# Shaping a minibinder against ribosomal silencing factor RsfS

The target, RsfS from Lentisphaerota: MTASDLITQDPEALAHRCVEVCLEHKAVDILLFDVREKSILADFYLVCSGTSMPHIRALASGIRSAMLEEGLRPRGQDGEPDSRWIVLDYGVLMVHILDPERRGFYGLEQLWDDRKIVYRSDSAES

The starting design, a 92-residue helical minibinder: GFKLNEKEKELLKKMLEILKPYYDKFDDEEKKIAKKILEAYVKNGDANTEKEAFDAALKELGGDEEKVKEVGRKFRRLMARVQRELFEKLKQ

A model of the two together, with the target as the first chain:
């Protein structure tokens, strides 16, 4: 109970909780950016991919459930079942869940300087 | 062009056509903010313009930071929808 309260007061811990959910649901190419110095709209920007519409929906549902356990609902969201791109807006955290094709087409991971990356799932070796 | 080639210019025009009906539903203050953000993106062509667009919008609204943040997040979600619609049109 007390640890959960501390997590909701720490946006970075909250963002890493979302990374854990993405890992649990086997998201592909997880990137977490600390954007506090470049954007005032959010503190963290999370991009991850699912390989199918059901996978993308499961990721979104998992994140929403985990955030609700912390007492948080999205301030806004967008995405349709056939779009393969869901956006969850928690204010301090912006989450983009989309398939690799759309991700490559729009170049989402090039939005921010690589030095802002604080977690990357593909860099796991060592 | 120098920042945008002909295909990129065509894509921008299509994006703006998709954006228009949503933009038209914004109230007058929201339109002022969204216009500044859109102008900055079109002029500079990169994601680093968000801070510059926000600063310009904040000056225009006399420092109403919470309103600018609210509209900025609304506009960011809208742009994601517009990009999805554009992608689907191009796949047809």

The site on RsfS spanned strands, loops and helices. The strands supplied Y45, the stretch from R75 to D78, W85, V87, D89, M94 and H96. Loops added S39, I40, L41, G79, E80, S83, G91 and W112, and the helical part held E101, R102, F105, Y106 and L111.

All structures and binding effects here are model predictions, and experiments might show something different. Each candidate carried one mutation and was compared with the reference, the best design up to that point. The first reference was the starting design, which the model could not place on the target with confidence.

## Along the binder's fourth helix

The first candidate, Q83K, was expected to be a weaker binder than the start. It put a positive charge in place of a neutral amide on helix 4. Neither design had a dependable bound structure, so there were no contacts to explain the difference, and Q83 stayed.

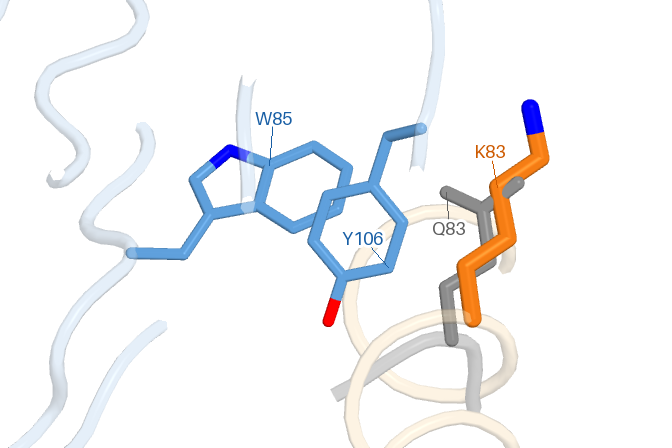
Q83K near the target's W85 and Y106, with the old side chain in gray, the new one in orange and target residues in blue. These views use one predicted model apiece and draw its polar contacts as dashes; the discussion ignores those that don't recur across predictions.

R76Q, earlier in the same helix, was predicted to be beneficial. The complex now had a confident arrangement, in which Q76 rested against the target's L41 and hydrogen-bonded to its Y45. A shorter, uncharged side chain may have suited this partly hydrophobic spot better than arginine, whose own contacts could not be established. This candidate became the reference.

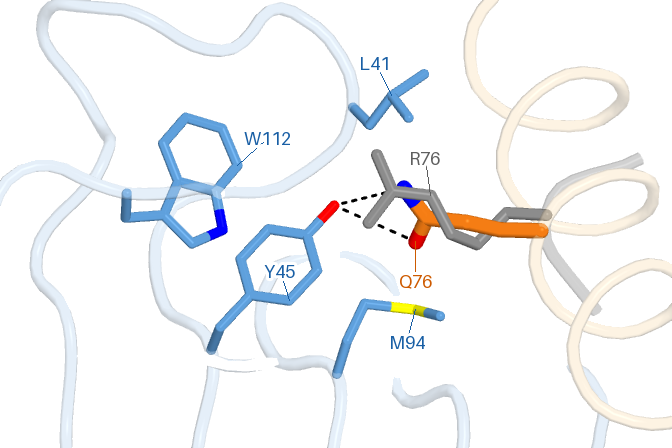
R76Q with the target's L41, Y45, M94 and W112.

With R81I, the design was expected to be a much weaker binder. R81 had lain against the target's D78 and formed a salt bridge with it, whereas the isoleucine variant could not be docked reliably. A short, branched hydrocarbon has nothing to offer a carboxylate, which probably accounted for the loss.

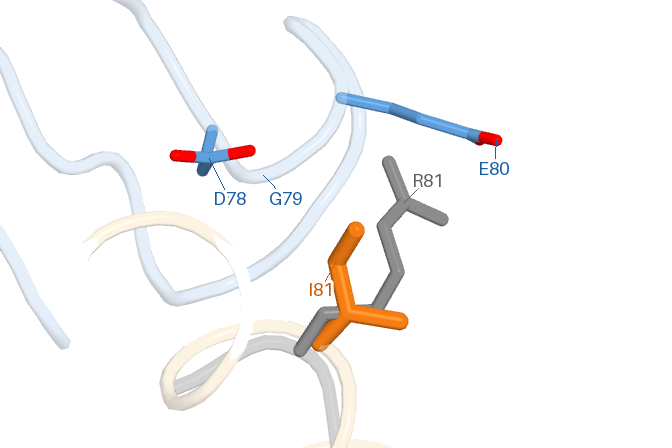
R81I with the target's D78, G79 and E80.

R73N was predicted to be deleterious. R73 had hydrogen-bonded to the backbone of the target's L41, formed a salt bridge with D89, and packed against both of these as well as G91 and M94, all despite the nearby positive charge of the target's R75. With asparagine, the binding mode became uncertain. Its amide can donate hydrogen bonds, but it likely lacked the reach and charge for this job.

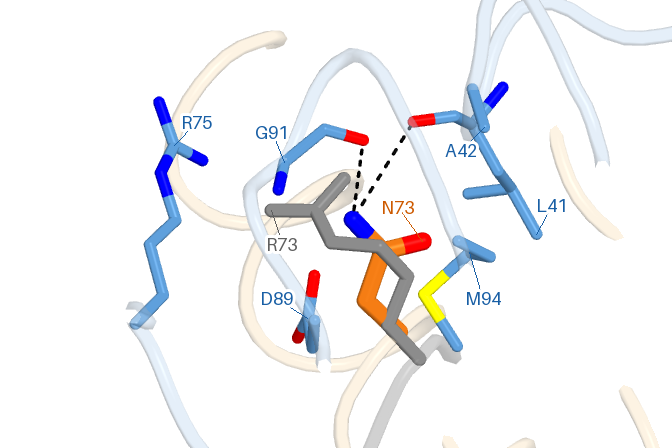
R73N among the target's L41, R75, D89, G91 and M94.

Next door, G72A gave what was expected to be a weaker binder. The glycine had only grazed the target's L41, and with alanine the model lost confidence in the placement. Alanine usually stabilizes a helix relative to glycine, so one possibility is that even a methyl group crowded the approach to the target.

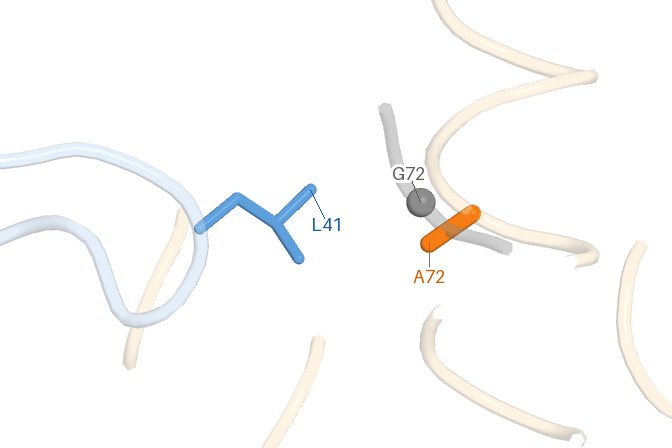
G72A beside the target's L41.

## Facing the L41 loop and the strands

Q76M was predicted to be neutral. Methionine gave up the hydrogen bond to the target's Y45 and only brushed L41, where glutamine had packed against it. That hydrogen bond was therefore apparently dispensable, and the earlier gain may have owed more to removing arginine than to anything specific to glutamine. The reference kept Q76.

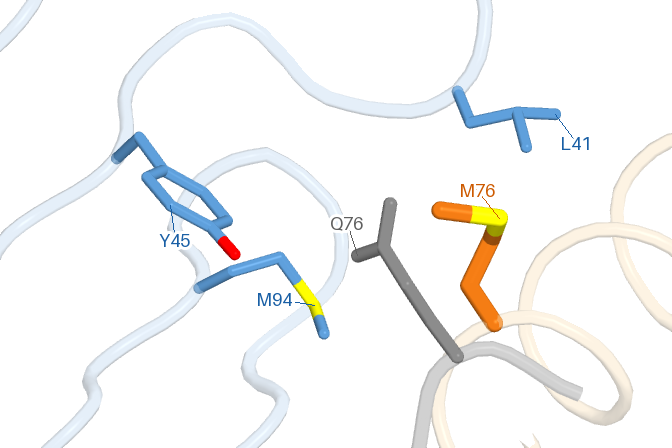
Q76M with the target's L41, Y45 and M94.

The R81Y candidate was expected to bind more weakly than the reference. Arginine's salt bridge and packing with the target's D78 gave way to a complex with no well-defined arrangement. Tyrosine cost less than isoleucine had, perhaps because it is longer and has a polar tip, but neither could supply a positive charge.

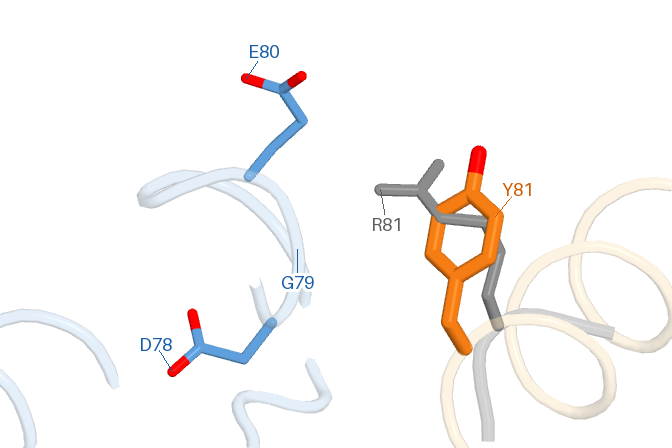
R81Y with the target's D78, G79 and E80.

For E66Q, the predicted effect was neutral. E66, near the start of helix 4, had made only marginal contact with the target's R75, and glutamine made no consistent contact at all. The opposite charges seem to have been too loosely associated to matter, and the mutation was not kept.

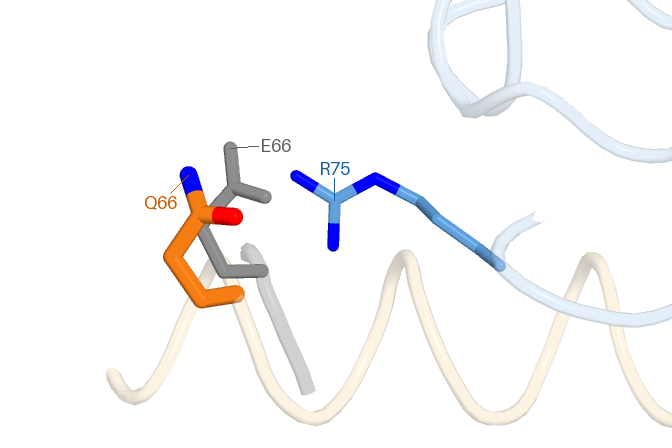
E66Q near the target's R75.

R73I was predicted to be strongly deleterious. No trustworthy complex replaced the one in which arginine had linked the target's L41 backbone to D89. Isoleucine might seem a fair partner for the target's L41 and M94, but its side chain can form neither a hydrogen bond nor a salt bridge, and hydrophobicity was evidently no substitute.

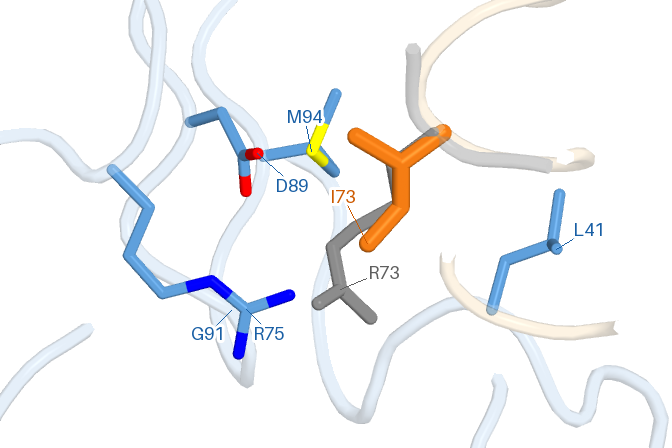
R73I among the target's L41, R75, D89, G91 and M94.

## The helical patch and the sheet beside it

F87Q was expected to make the design a weaker binder. Toward the end of helix 4, F87 had nestled among the target's E101, R102, F105 and Y106, and with glutamine the docking was no longer confident. Aromatic rings and the hydrocarbon stems of charged residues form a good seat for a phenyl ring, one that a smaller, polar amide would probably fill poorly.

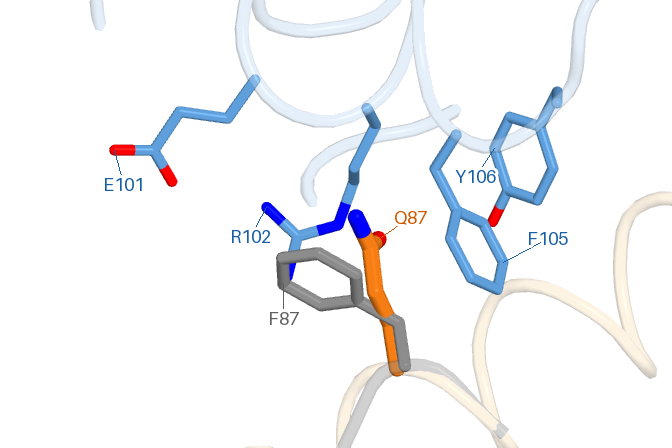
F87Q with the target's E101, R102, F105 and Y106.

Q83F came out as neutral in the predictions. Like glutamine, phenylalanine packed against the target's W85 and Y106 and kept a backbone hydrogen bond with Y106. Elsewhere, the binder's R77 picked up packing against the target's D89. Placing a ring beside these aromatics brought no clear advantage, so Q83 remained.

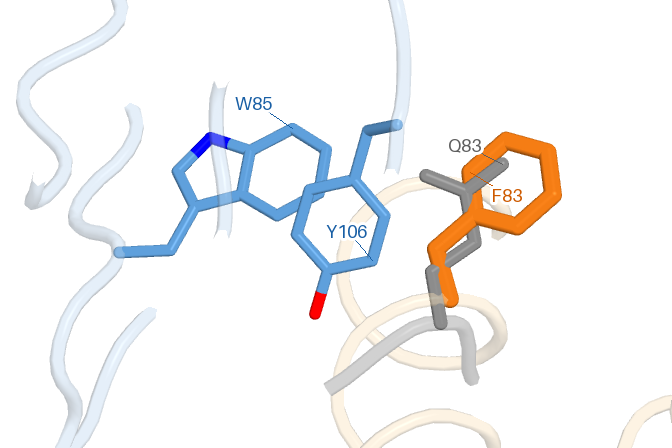
Q83F beside the target's W85 and Y106.

A weaker binder was expected from R73F. Arginine's network around the target's L41, D89, G91 and M94 was again replaced by an uncertain placement. Phenylalanine offers bulk and a flat face, as arginine does, but none of its polar interactions, so filling the space was apparently not enough.

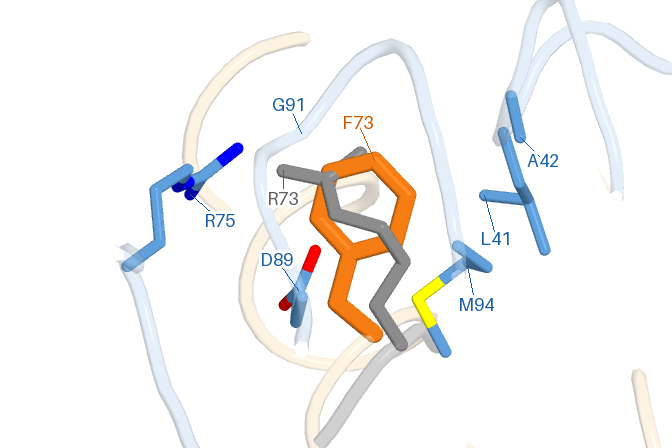
R73F among the target's L41, R75, D89, G91 and M94.

R84K was predicted to be deleterious. R84 had formed a salt bridge with the target's D78, hydrogen-bonded to the backbone of W85 and packed against that residue. The lysine variant kept the charge but had no reliable bound structure. Arginine's broad guanidinium group can serve several partners at once, which lysine's compact amino group may have been unable to match.

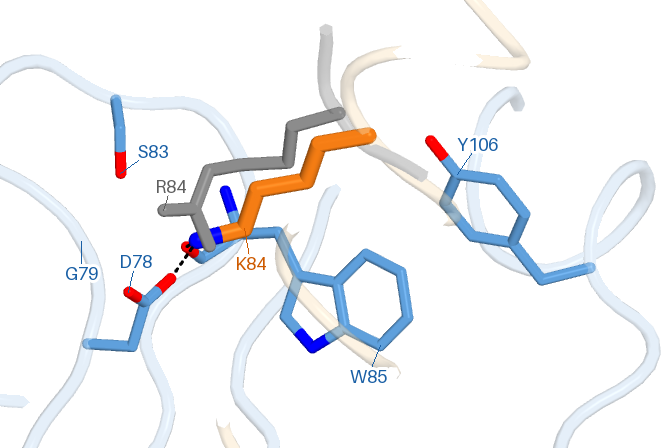
R84K with the target's D78, S83, W85 and Y106.

The same swap at another position, R73K, was expected to yield a far weaker binder. Here too the model could not settle on a complex. Since lysine retained the positive charge, the likely requirement was arginine's geometry, able to engage the target's D89 and L41 backbone together. The contacts did not explain why lysine and isoleucine fared worse than asparagine and phenylalanine.

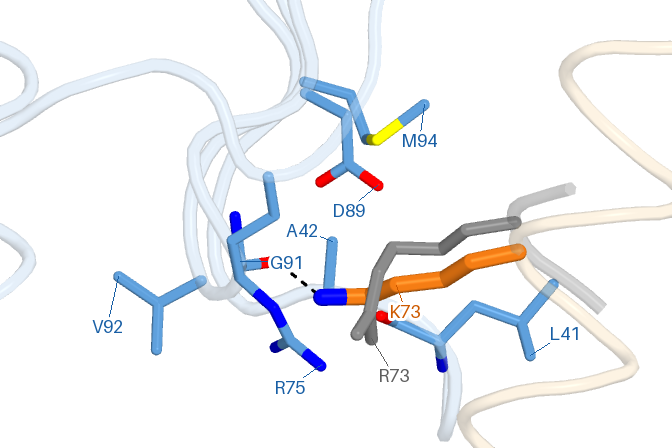
R73K among the target's L41, R75, D89, G91 and M94.

## Helix 2 and the face of helix 4

I37F, on the binder's second helix, was predicted to be beneficial. Isoleucine had made no lasting contact with the target, whereas phenylalanine reached L41 and packed against it. On helix 3, the binder's E50 also came to rest on L41, while F54 lost its contact with that residue. The larger ring plausibly gave the leucine a better hydrophobic cover. This design, carrying R76Q and I37F, became the reference.

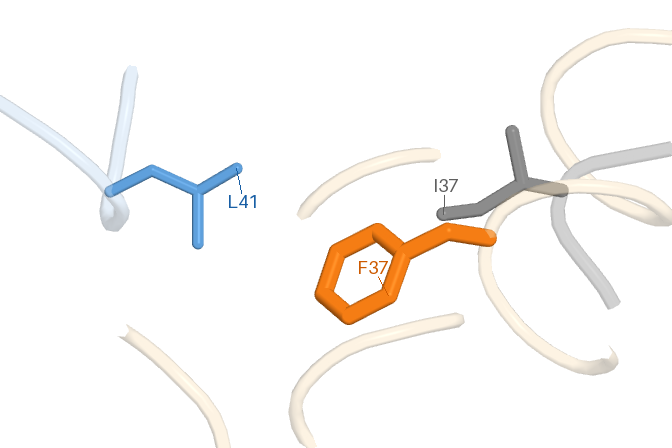
I37F beside the target's L41.

R77G was expected to be a much weaker binder. The binder's R77 had stretched across the target's G76, Q77, V87 and D89, forming a salt bridge with the aspartate, and the glycine variant could not be positioned with confidence. Glycine removes the whole side chain and also tends to loosen a helix, so lost contacts and lost stability may both have contributed.

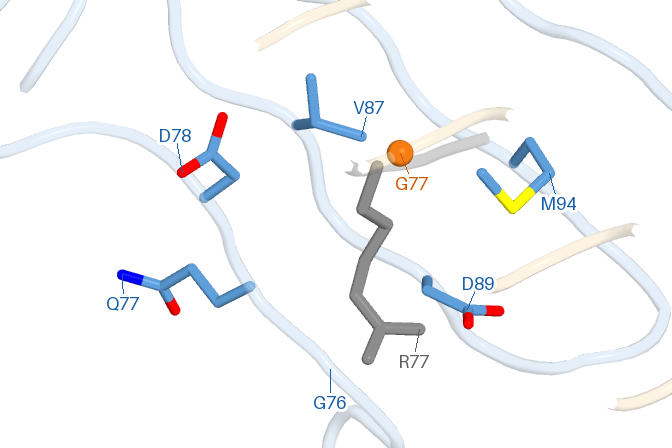
R77G with the target's G76, Q77, V87 and D89.

For F87K, the prediction was strongly deleterious. The ring's packing against the target's E101, R102, F105 and Y106 disappeared along with any dependable binding mode. As with glutamine, losing the aromatic surface was the likely problem. Lysine could in principle pair with E101, but it would also bring a like charge near R102, which might explain the larger penalty.

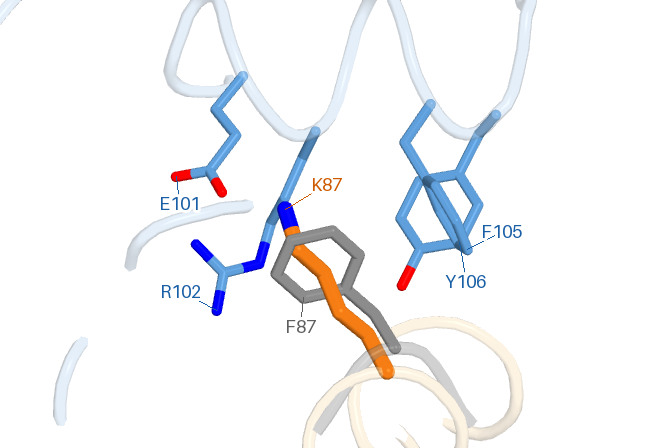
F87K with the target's E101, R102, F105 and Y106.

Q83K, now made alongside R76Q and I37F, was expected to be a much stronger binder than the reference. Lysine kept glutamine's packing against the target's W85 and Y106, and the backbone hydrogen bond with Y106. Relative to this reference, the binder's R84 gained packing on W85 and lost a backbone hydrogen bond with Y106. Lysine can interact favorably with aromatic faces, but such small contact changes did not explain the size of the gain. The same mutation had been predicted to hurt the starting design, so its value may have depended on an interface that was already well seated. This time it was kept.

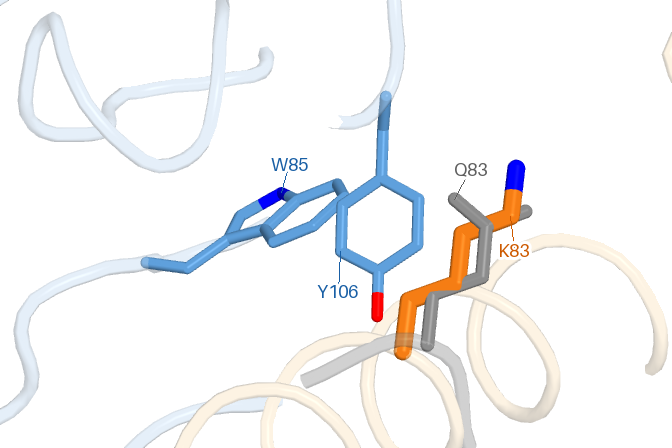
Q83K beside the target's W85 and Y106.

## The complete interface

The best design overall combined I37F, R76Q and Q83K. It had a confidently modelled interface and was expected to be a far stronger binder than the start.

Its sequence: GFKLNEKEKELLKKMLEILKPYYDKFDDEEKKIAKKFLEAYVKNGDANTEKEAFDAALKELGGDEEKVKEVGRKFQRLMARVKRELFEKLKQ

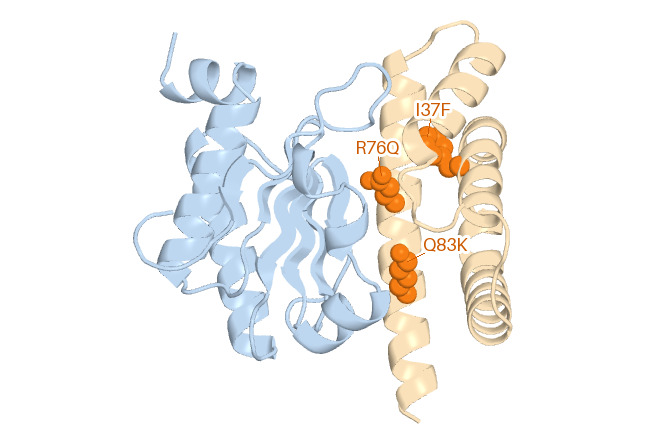
The final complex, with the target in pale blue, the binder in pale orange and the side chains of I37F, R76Q and Q83K as orange spheres.

The predictions favored a helix that laid a row of arginines across the target's acidic strand residues. The binder's R73 and R77 paired with the target's D89, while R81 and R84 paired with D78 and, in the final design, E80. Every replacement tried at these positions was predicted to be deleterious, including lysine at 73 and 84, so shape appeared to matter as well as charge.

Hydrophobic contacts flanked that row. At one end, the models favored phenylalanine at binder position 87, against the target's F105 and Y106. At the other, the target's L41 was best served by phenylalanine at binder position 37, glycine at 72 and an uncharged side chain at 76, either glutamine or methionine. Lysine was favored at 83, though only in the improved background, and the charge at 66 made little difference.

On these predictions, a binder for this site should avoid trading away the anchoring arginines, putting a polar or charged residue at 87, adding bulk at 72 or leaving arginine at 76.